The starting design is a nanobody that sits against a largely helical face of its target, a LysR family transcriptional regulator from Comamonas thiooxydans. Everything said here about structure and binding comes from computation rather than measurement.

Target sequence: MSKIDRVLRSNLKLRHLQLLVALDQFRHLGRAAEFLAVTQPAVSKTLAEVERMLGMVLFERSTRGTEPTAAGVSMVRFARSVLAGFERTRDEMAAEASGARGRTTKKQVRMQKSP

Starting nanobody: QVQLQESGGGLVQAGGSLRLSCAASERISGPWVVGWFRQGPGKEREFAAAIDLFLERIYYADSVKGRFTISRDNDKNTVYLQMNSLKPDDTAVYYCAAFRYSLSKSPYSPESYDYWGQGTQVTVSS

Modelled complex:
């Protein structure tokens, strides 16, 4: 099974994607745990679960801390994209539910596609 | 506790440029979202631009796209709003605001922002 097939078939959740982005941001299990408001052992366990579901090592320990592998870099990029898409969709749905008269709700929540 | 201070406002002729700065009283570390809002005479406060430092994304209101550019310094202590091709309709008090990234919050919604600056006046003469 290809890694793309594993991603499509895995039971990944938004919390898992947040964990990957936090690990890349902080490069430190303890700091990522602090941001996520969970314990460091919980971060380690969740990372192991994500890696098991994907069949890939995403982060490795080194003398300099926690570093992403090549697969980790790709997955973090994917995670950021999915999280941004979730936020965009939620904002669009919230604006629609408000029943605001007019175009401003869609323009107000429209995500910029630039950098 | 973070305190925000805007600077760089002033009077400028239409077509001109200004750069606003938003400086934090303490280091803004970690995954913050920083935004700029503006309130013109007799108008409601409206979103102008934001930078999401967790997702690494930039957002603009349609009314400012192509004219305004949001950026930050390398030390992440100051966020800038470069405003080019200014119009009289851009006349407003500009507010800097910030919140820590959360899935439950939106860069577009002023309700999401926990910290606000005092505002800086921008006046664009016709």
């Amino acid at each position: 099974m290809s890694k793309i097939d594993r991603v499509l078939r895995s039971n990944l959740k938004l919390r898992h994607l947040q964990l990957l982005v936090a690990l890349d941001q902080f490069r430190h299990l303890g700091r990522a745990a602090e941001f996520l408001a969970v314990t460091q052992p919980a971060v380690s366990k969740t990372l192991a679960e994500v890696e098991r579901m994907l069949g890939m090592v995403l982060f490795e320990r080194s003398t300099r801390g926690t570093e992403p592998t090549a697969a980790g870099v790709s997955m973090v990029r994917f995670a950021r994209s999915v999280l941004a898409g979730f936020e965009r969709t939620r904002d669009e749905m919230a604006a629609e539910a408000s029943g605001a008269r007019g175009r401003t709700t869609k323009k107000q929540v429209r995500m910029q596609k630039s950098p | 506790q973070v305190q925000l201070q805007e600077s760089g406002g002033g009077l400028v002729q239409a077509g001109g440029s200004l750069r606003l700065s938003c400086a934090a009283s303490e280091r803004i570390s970690g995954p913050w979202v920083v935004g700029w809002f503006r309130q013109g005479p007799g108008k409601e406060r409206e979103f102008a631009a934001a930078i999401d430092l967790f997702l690494e994304r930039i957002y603009y209101a349609d009314s400012v796209k192509g004219r305004f550019t949001i950026s930050r310094d390398n030390d992440k202590n100051t966020v800038y709003l470069q405003m080019n091709s200014l119009k009289p309709d851009d006349t407003a008090v500009y507010y800097c605001a910030a919140f820590r990234y959360s899935l439950s919050k939106s860069p577009y919604s002023p309700e999401s922002y926990d910290y606000w600056g005092q505002g800086t006046q921008v006046t664009v003469s016709s």

Residues are numbered sequentially along each chain, not by an antibody scheme. The nanobody's CDR1 meets the target's F26 and F35, and CDR2 covers V21, A22, R80, L83 and A84. CDR3 runs past the target's Q18, E87, R90 and D91, while the framework's D62 forms a salt bridge with target R110. Each design adds nanobody substitutions to the incumbent, the best design so far.

## Design 1: Y59E/Y101P/Y108W

In CDR2, Y59 grazes target E87 and Q112. In CDR3, Y101 packs and hydrogen-bonds with target E87, and Y108 with M111. Predicted affinity falls sharply, and no reliable pose emerges. An acid near E87 or a proline in the loop could be responsible, but the effects cannot be separated.

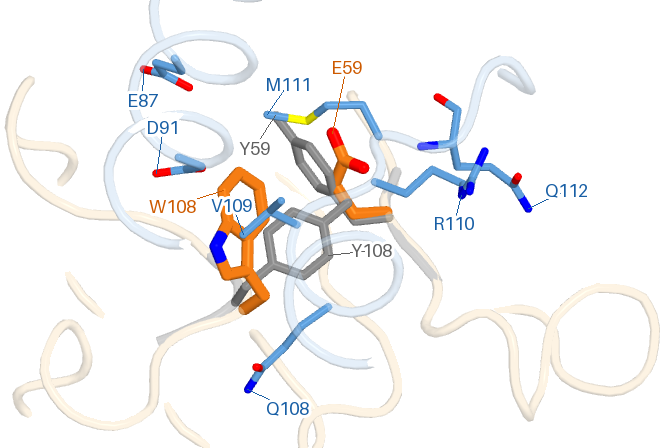
Y108W and Y59E laid onto the earlier pose near target E87, M111 and Q112, with old side chains gray, new ones orange and target residues blue. The close-ups each come from a single predicted structure, whose polar contacts are dashed; the discussion ignores those that don't recur across predictions.

## Design 2: S104K/K105L/S106V

In this stretch of CDR3, S104 brushes target R90, the K105 backbone hydrogen-bonds to it, and S106 hydrogen-bonds to target D91. The trio is predicted to diminish binding greatly, leaving the placement uncertain. Valine lacks serine's hydroxyl, and the new lysine may be unwelcome beside R90.

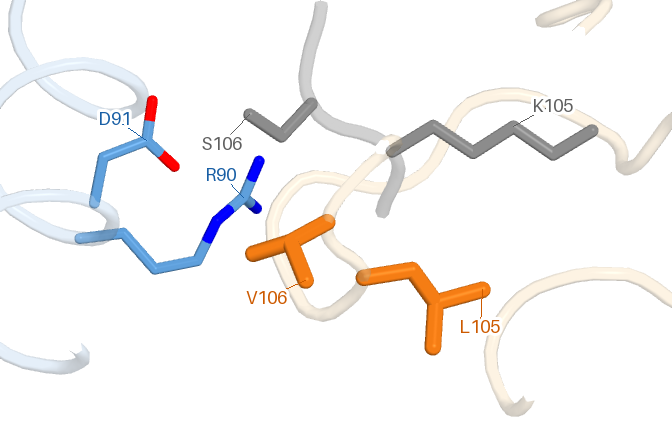
S106V and K105L beside target R90 and D91.

## Design 3: G30R

G30 in CDR1 makes only glancing contact with target F26. With arginine here, predicted affinity falls and the pose is unresolved. The loop may need glycine's small size or flexibility.

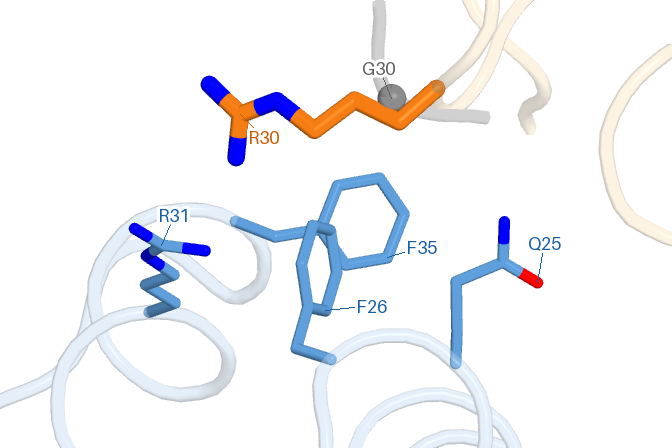
G30R laid onto the earlier pose near target Q25, F26, R31 and F35.

## Design 4: Y101N/S106K/Y108W

These CDR3 residues hydrogen-bond to target E87, D91 and the M111 backbone, respectively. Predicted affinity falls steeply, with no dependable pose. Losing the ring at 101 may outweigh anything lysine offers the acidic D91, though no substitution is isolated.

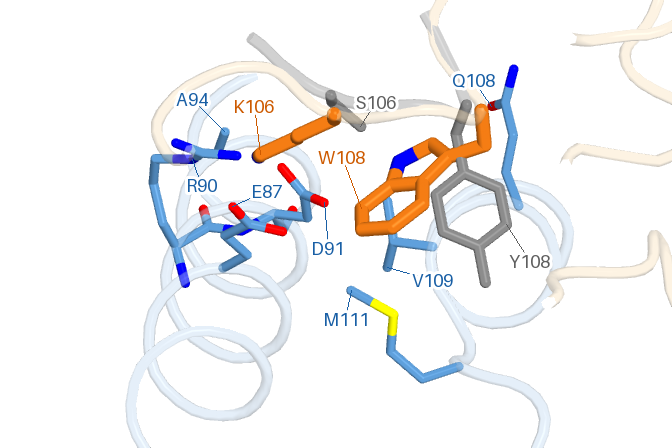
Y108W and S106K laid onto the earlier pose near target D91 and M111.

## Design 5: F54W

F54 in CDR2 nestles against target V21, A22 and F35, and its backbone hydrogen-bonds to R80. Tryptophan is predicted to diminish binding, and the nanobody finds no clear position. The larger ring may not fit this hydrophobic patch.

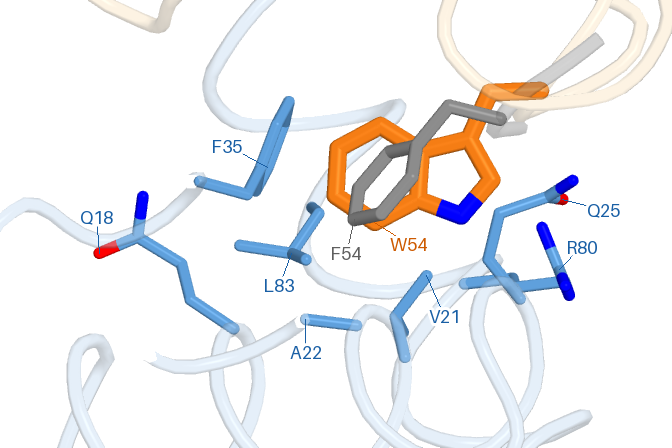
F54W among target V21, A22, F35 and R80.

## Design 6: I58R

I58 in CDR2 just reaches target Q112. Arginine brings a large fall in predicted affinity and no trustworthy pose. So faint a contact does not explain this, though a long cation may suit this arginine-rich target poorly.

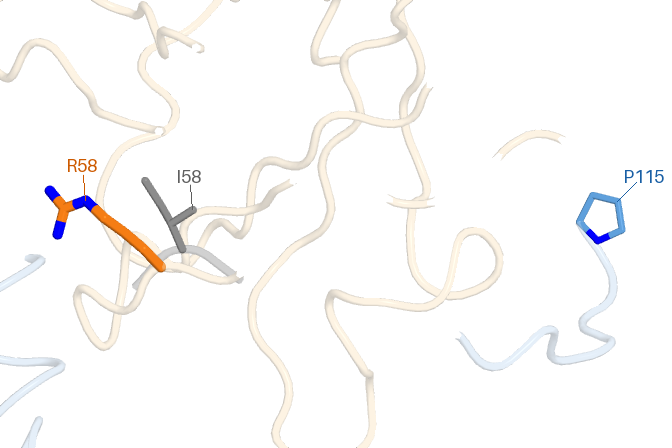
I58R with target P115.

## Design 7: F54L

Leucine replaces the ring that rests on target V21, A22 and F35. Predicted affinity falls a long way, again without a settled pose. Since tryptophan also fares poorly, the patch seems to select for phenylalanine's size and flat shape.

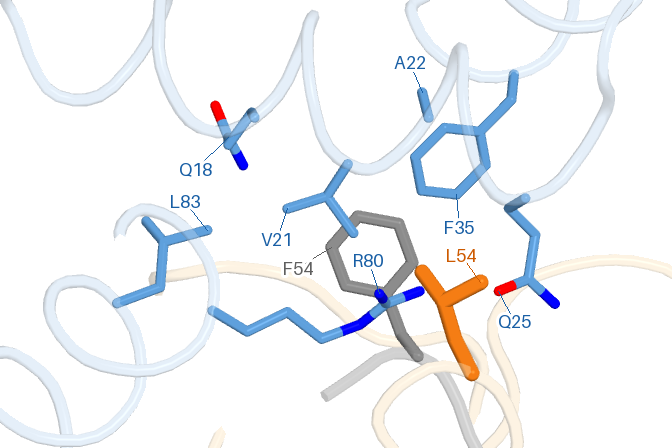
F54L laid onto the earlier pose among target V21, A22 and F35.

## Design 8: L53F/R57E/K105R

In CDR2, L53 skims target Q25, and R57 lies against A84, close to the like-charged R88. The K105 backbone bonds to target R90. The set is predicted to diminish binding severely and yields no reliable pose. Any relief from reversing the charge at 57 is hidden, and the culprit is unclear.

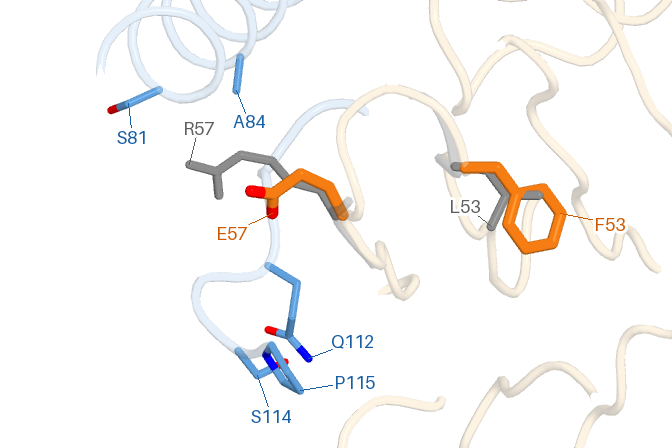
R57E and L53F laid onto the earlier pose near target S81, A84 and Q112.

## Design 9: I58V/L103I/Y108L

I58 grazes target Q112, and Y108 leans on M111. L103 in CDR3 contacts target Q18 and F86, with a backbone hydrogen bond to R90. Predicted affinity falls, and the placement is uncertain. All three replacements are hydrophobic, so altered shape may be the problem.

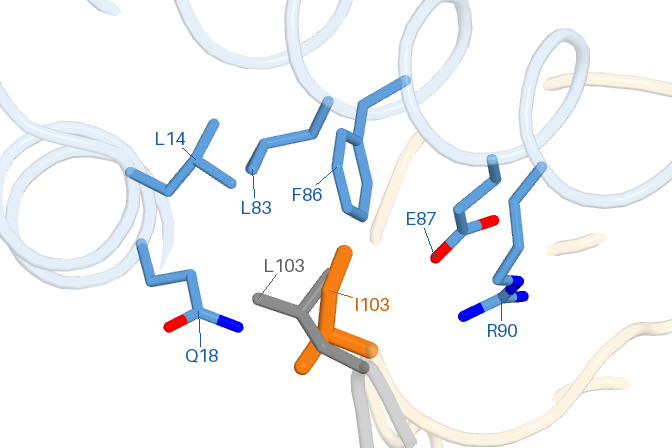
L103I among target L14, Q18, F86 and R90.

## Design 10: I58T/Y101W/P107V

I58 has its faint contact with target Q112, Y101 engages E87, and P107 in CDR3 has no stable partner. This combination is predicted to boost binding and becomes the incumbent.

The nanobody shifts. W101 keeps the hydrogen bond to target E87 and now packs against Q18 and L83, while the F54 backbone gains a bond to target Q25. Neither T58 nor V107 makes a lasting contact. The broader ring is a plausible cause, but the other two could help by reshaping their loops.

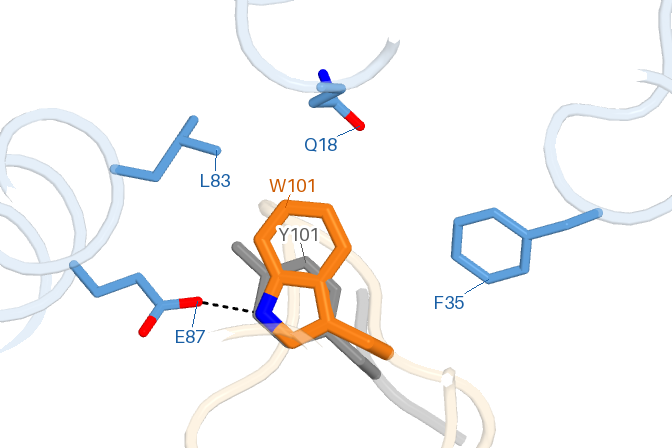
Y101W among target Q18, F35, L83 and E87.

## Design 11: W101F

W101 spans target Q18 and L83 and hydrogen-bonds to E87. With phenylalanine, predicted affinity falls. The pose moves, and the smaller ring only brushes Q18 and E87. Tryptophan's reach probably matters, perhaps along with its ring NH.

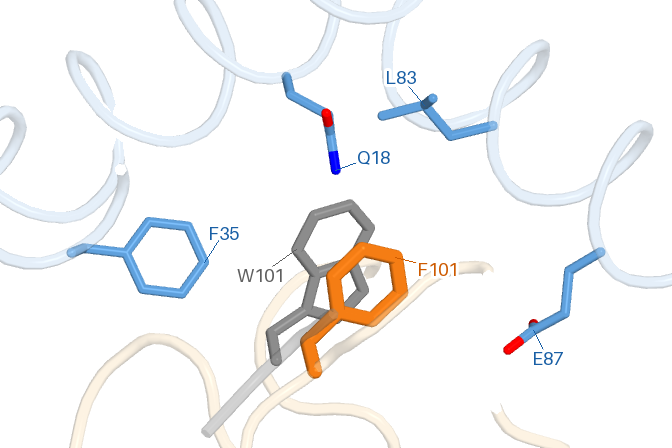
W101F among target Q18, F35, L83 and E87.

## Design 12: L53M/S102P/S106G

The L53 backbone now hydrogen-bonds to target Q25. In CDR3, S102 grazes target E87 and S106 bonds to D91. Predicted affinity falls heavily, and no convincing pose remains. Proline and glycine together may disturb the loop that carries W101.

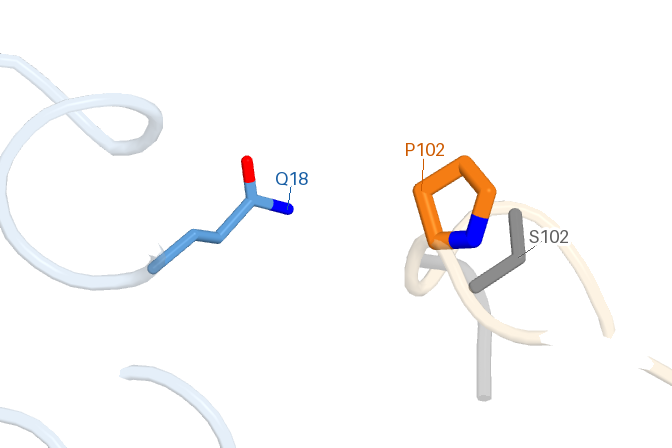
S102P near target Q18.

## Design 13: E56M

E56 in CDR2 lies along target R80 and forms a salt bridge with it. Predicted affinity rises with methionine, and this design takes over as incumbent. M56 still packs against R80, suggesting that contact along the arginine counts for more than charge pairing. An uncharged side chain may also be cheaper to bury.

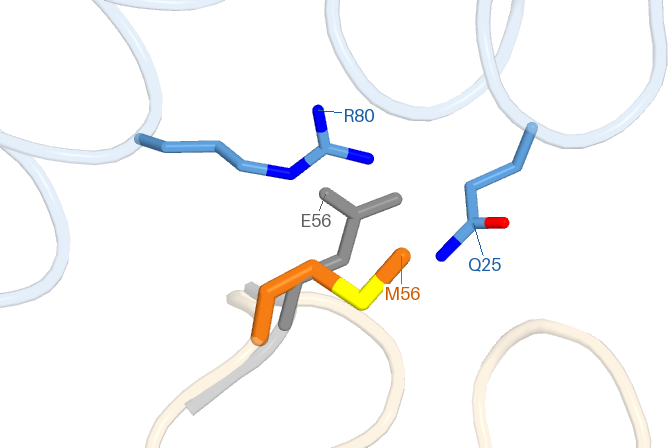
E56M beside target Q25 and R80.

## Design 14: P31I/M56R/S104Y

P31 in CDR1 rests on target F26 and F35, M56 lies against R80, and S104 brushes R90. Predicted affinity is essentially unchanged, so the incumbent stays.

In a shifted pose, I31 keeps the same aromatic partners and Y104 adds little contact. R56 packs against target R80 despite their like charges and forms a salt bridge with target D24. Gains and losses may cancel.

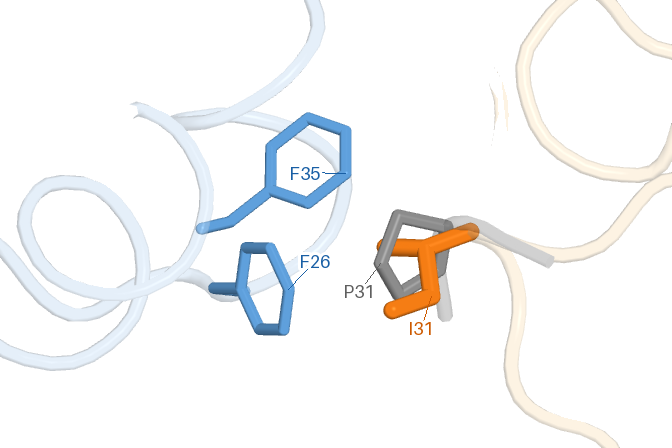
P31I against target F26 and F35.

## Design 15: K105G

K105 holds target R90 through a backbone hydrogen bond. Glycine is predicted to diminish binding. The bond survives as the pose shifts, so the contacts do not explain the loss, although a looser loop might.

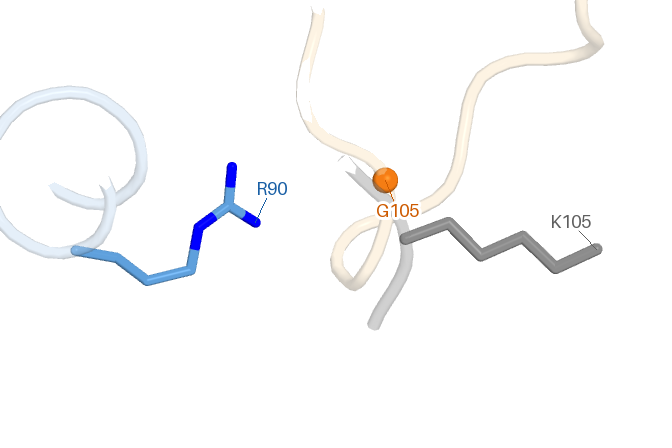
K105G beside target R90.

## Design 16: M56R/R57S/K105G

M56 lies against target R80, R57 sits on A84 near R88, and the K105 backbone bonds to R90. Predicted affinity rises substantially, making this the incumbent.

The nanobody resettles, with R56 still packed against target R80, G105 still bonded to R90, and S57 only grazing A84 and R88. The T58 backbone now hydrogen-bonds to target R88, and Y59 packs against E87 and R88. Nanobody D52 no longer crowds the like-charged target E87. In exchange, W101 loses its bond to E87, and L103 leaves target F86.

Removing arginine 57 may let CDR2 approach R88. However, R57S is never tested alone, and K105G by itself lowers predicted affinity, so the credit belongs to the combination.

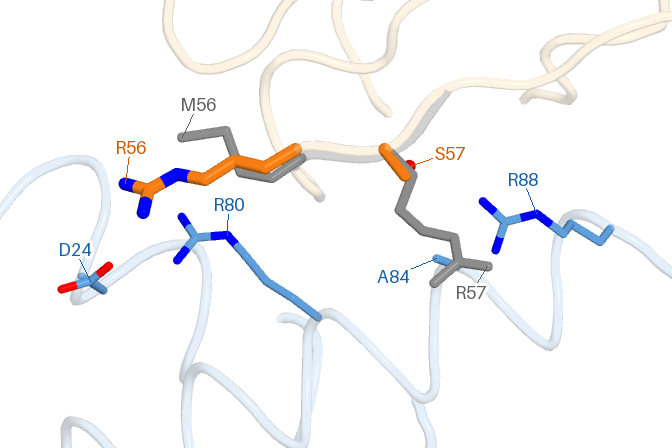
M56R and R57S near target D24, R80, A84 and R88, with the old binder laid onto the new pose.

## Design 17: Y59S/L103E/S104Q

Y59 lies across target E87 and R88, L103 contacts target L14, and the backbones of L103 and S104 bond to R90. These substitutions are predicted to diminish binding greatly.

The pose shifts and S59 loses steady contact. E103 keeps its R90 bond but trades packing on L14 for a hydrogen bond to target Q18, while Q104 only grazes R90. Elsewhere, the nanobody's L55, T58 and S106 lose contacts with target R80, R88 and E87, respectively. The new polar contact apparently cannot repay these losses.

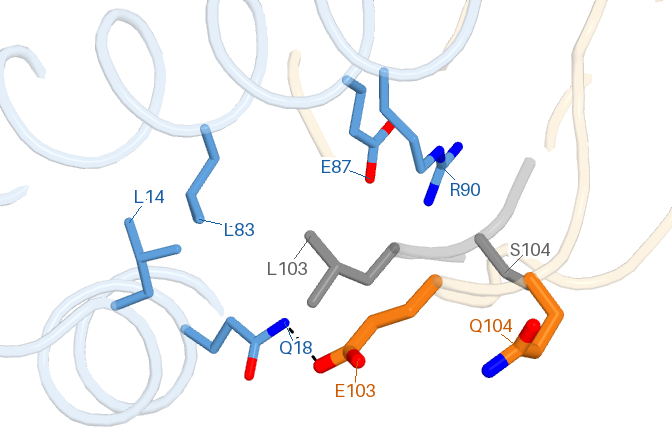
L103E and S104Q near target L14, Q18 and R90.

## What the target wants

Design 16 is the best overall. It carries E56R/R57S/I58T/Y101W/K105G/P107V, with a confidently modelled interface and a predicted affinity far above that of the start.

Final nanobody: QVQLQESGGGLVQAGGSLRLSCAASERISGPWVVGWFRQGPGKEREFAAAIDLFLRSTYYADSVKGRFTISRDNDKNTVYLQMNSLKPDDTAVYYCAAFRWSLSGSVYSPESYDYWGQGTQVTVSS

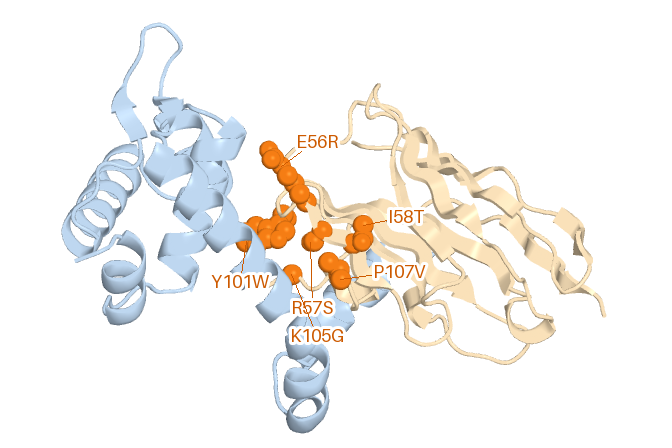
The final complex, with the target pale blue, the binder pale orange and side chains that differ from the start as orange spheres.

The predictions favor well-fitted rings on the target's hydrophobic surface. The nanobody's F54 covers V21, A22, Q25 and F35, and its W101 covers Q18, F35 and L83. These have the clearest support from single substitutions. Around them, nonpolar P31 meets target F26 and F35, L55 meets L83, and L103 meets L14.

The target's charged helix is held largely by packing and backbone hydrogen bonds. The predictions favor a long side chain at nanobody position 56 against R80, with no need for an opposite charge. In combination, they also favor small polar residues at 57 and 58 and tyrosine at 59 beside target E87 and R88. The backbone of nanobody residues 103 to 105 grips target R90, while S106, V107 and Y108 gather around E87. Farther out, nanobody D114 forms a salt bridge with target K113.

The predictions argue against resizing F54, shrinking W101, placing arginine at 30 or 58, and using K105G without its partners. More tentatively, they discourage proline at 101 or 102 and swapping the packing residues at 59 and 103 for polar ones.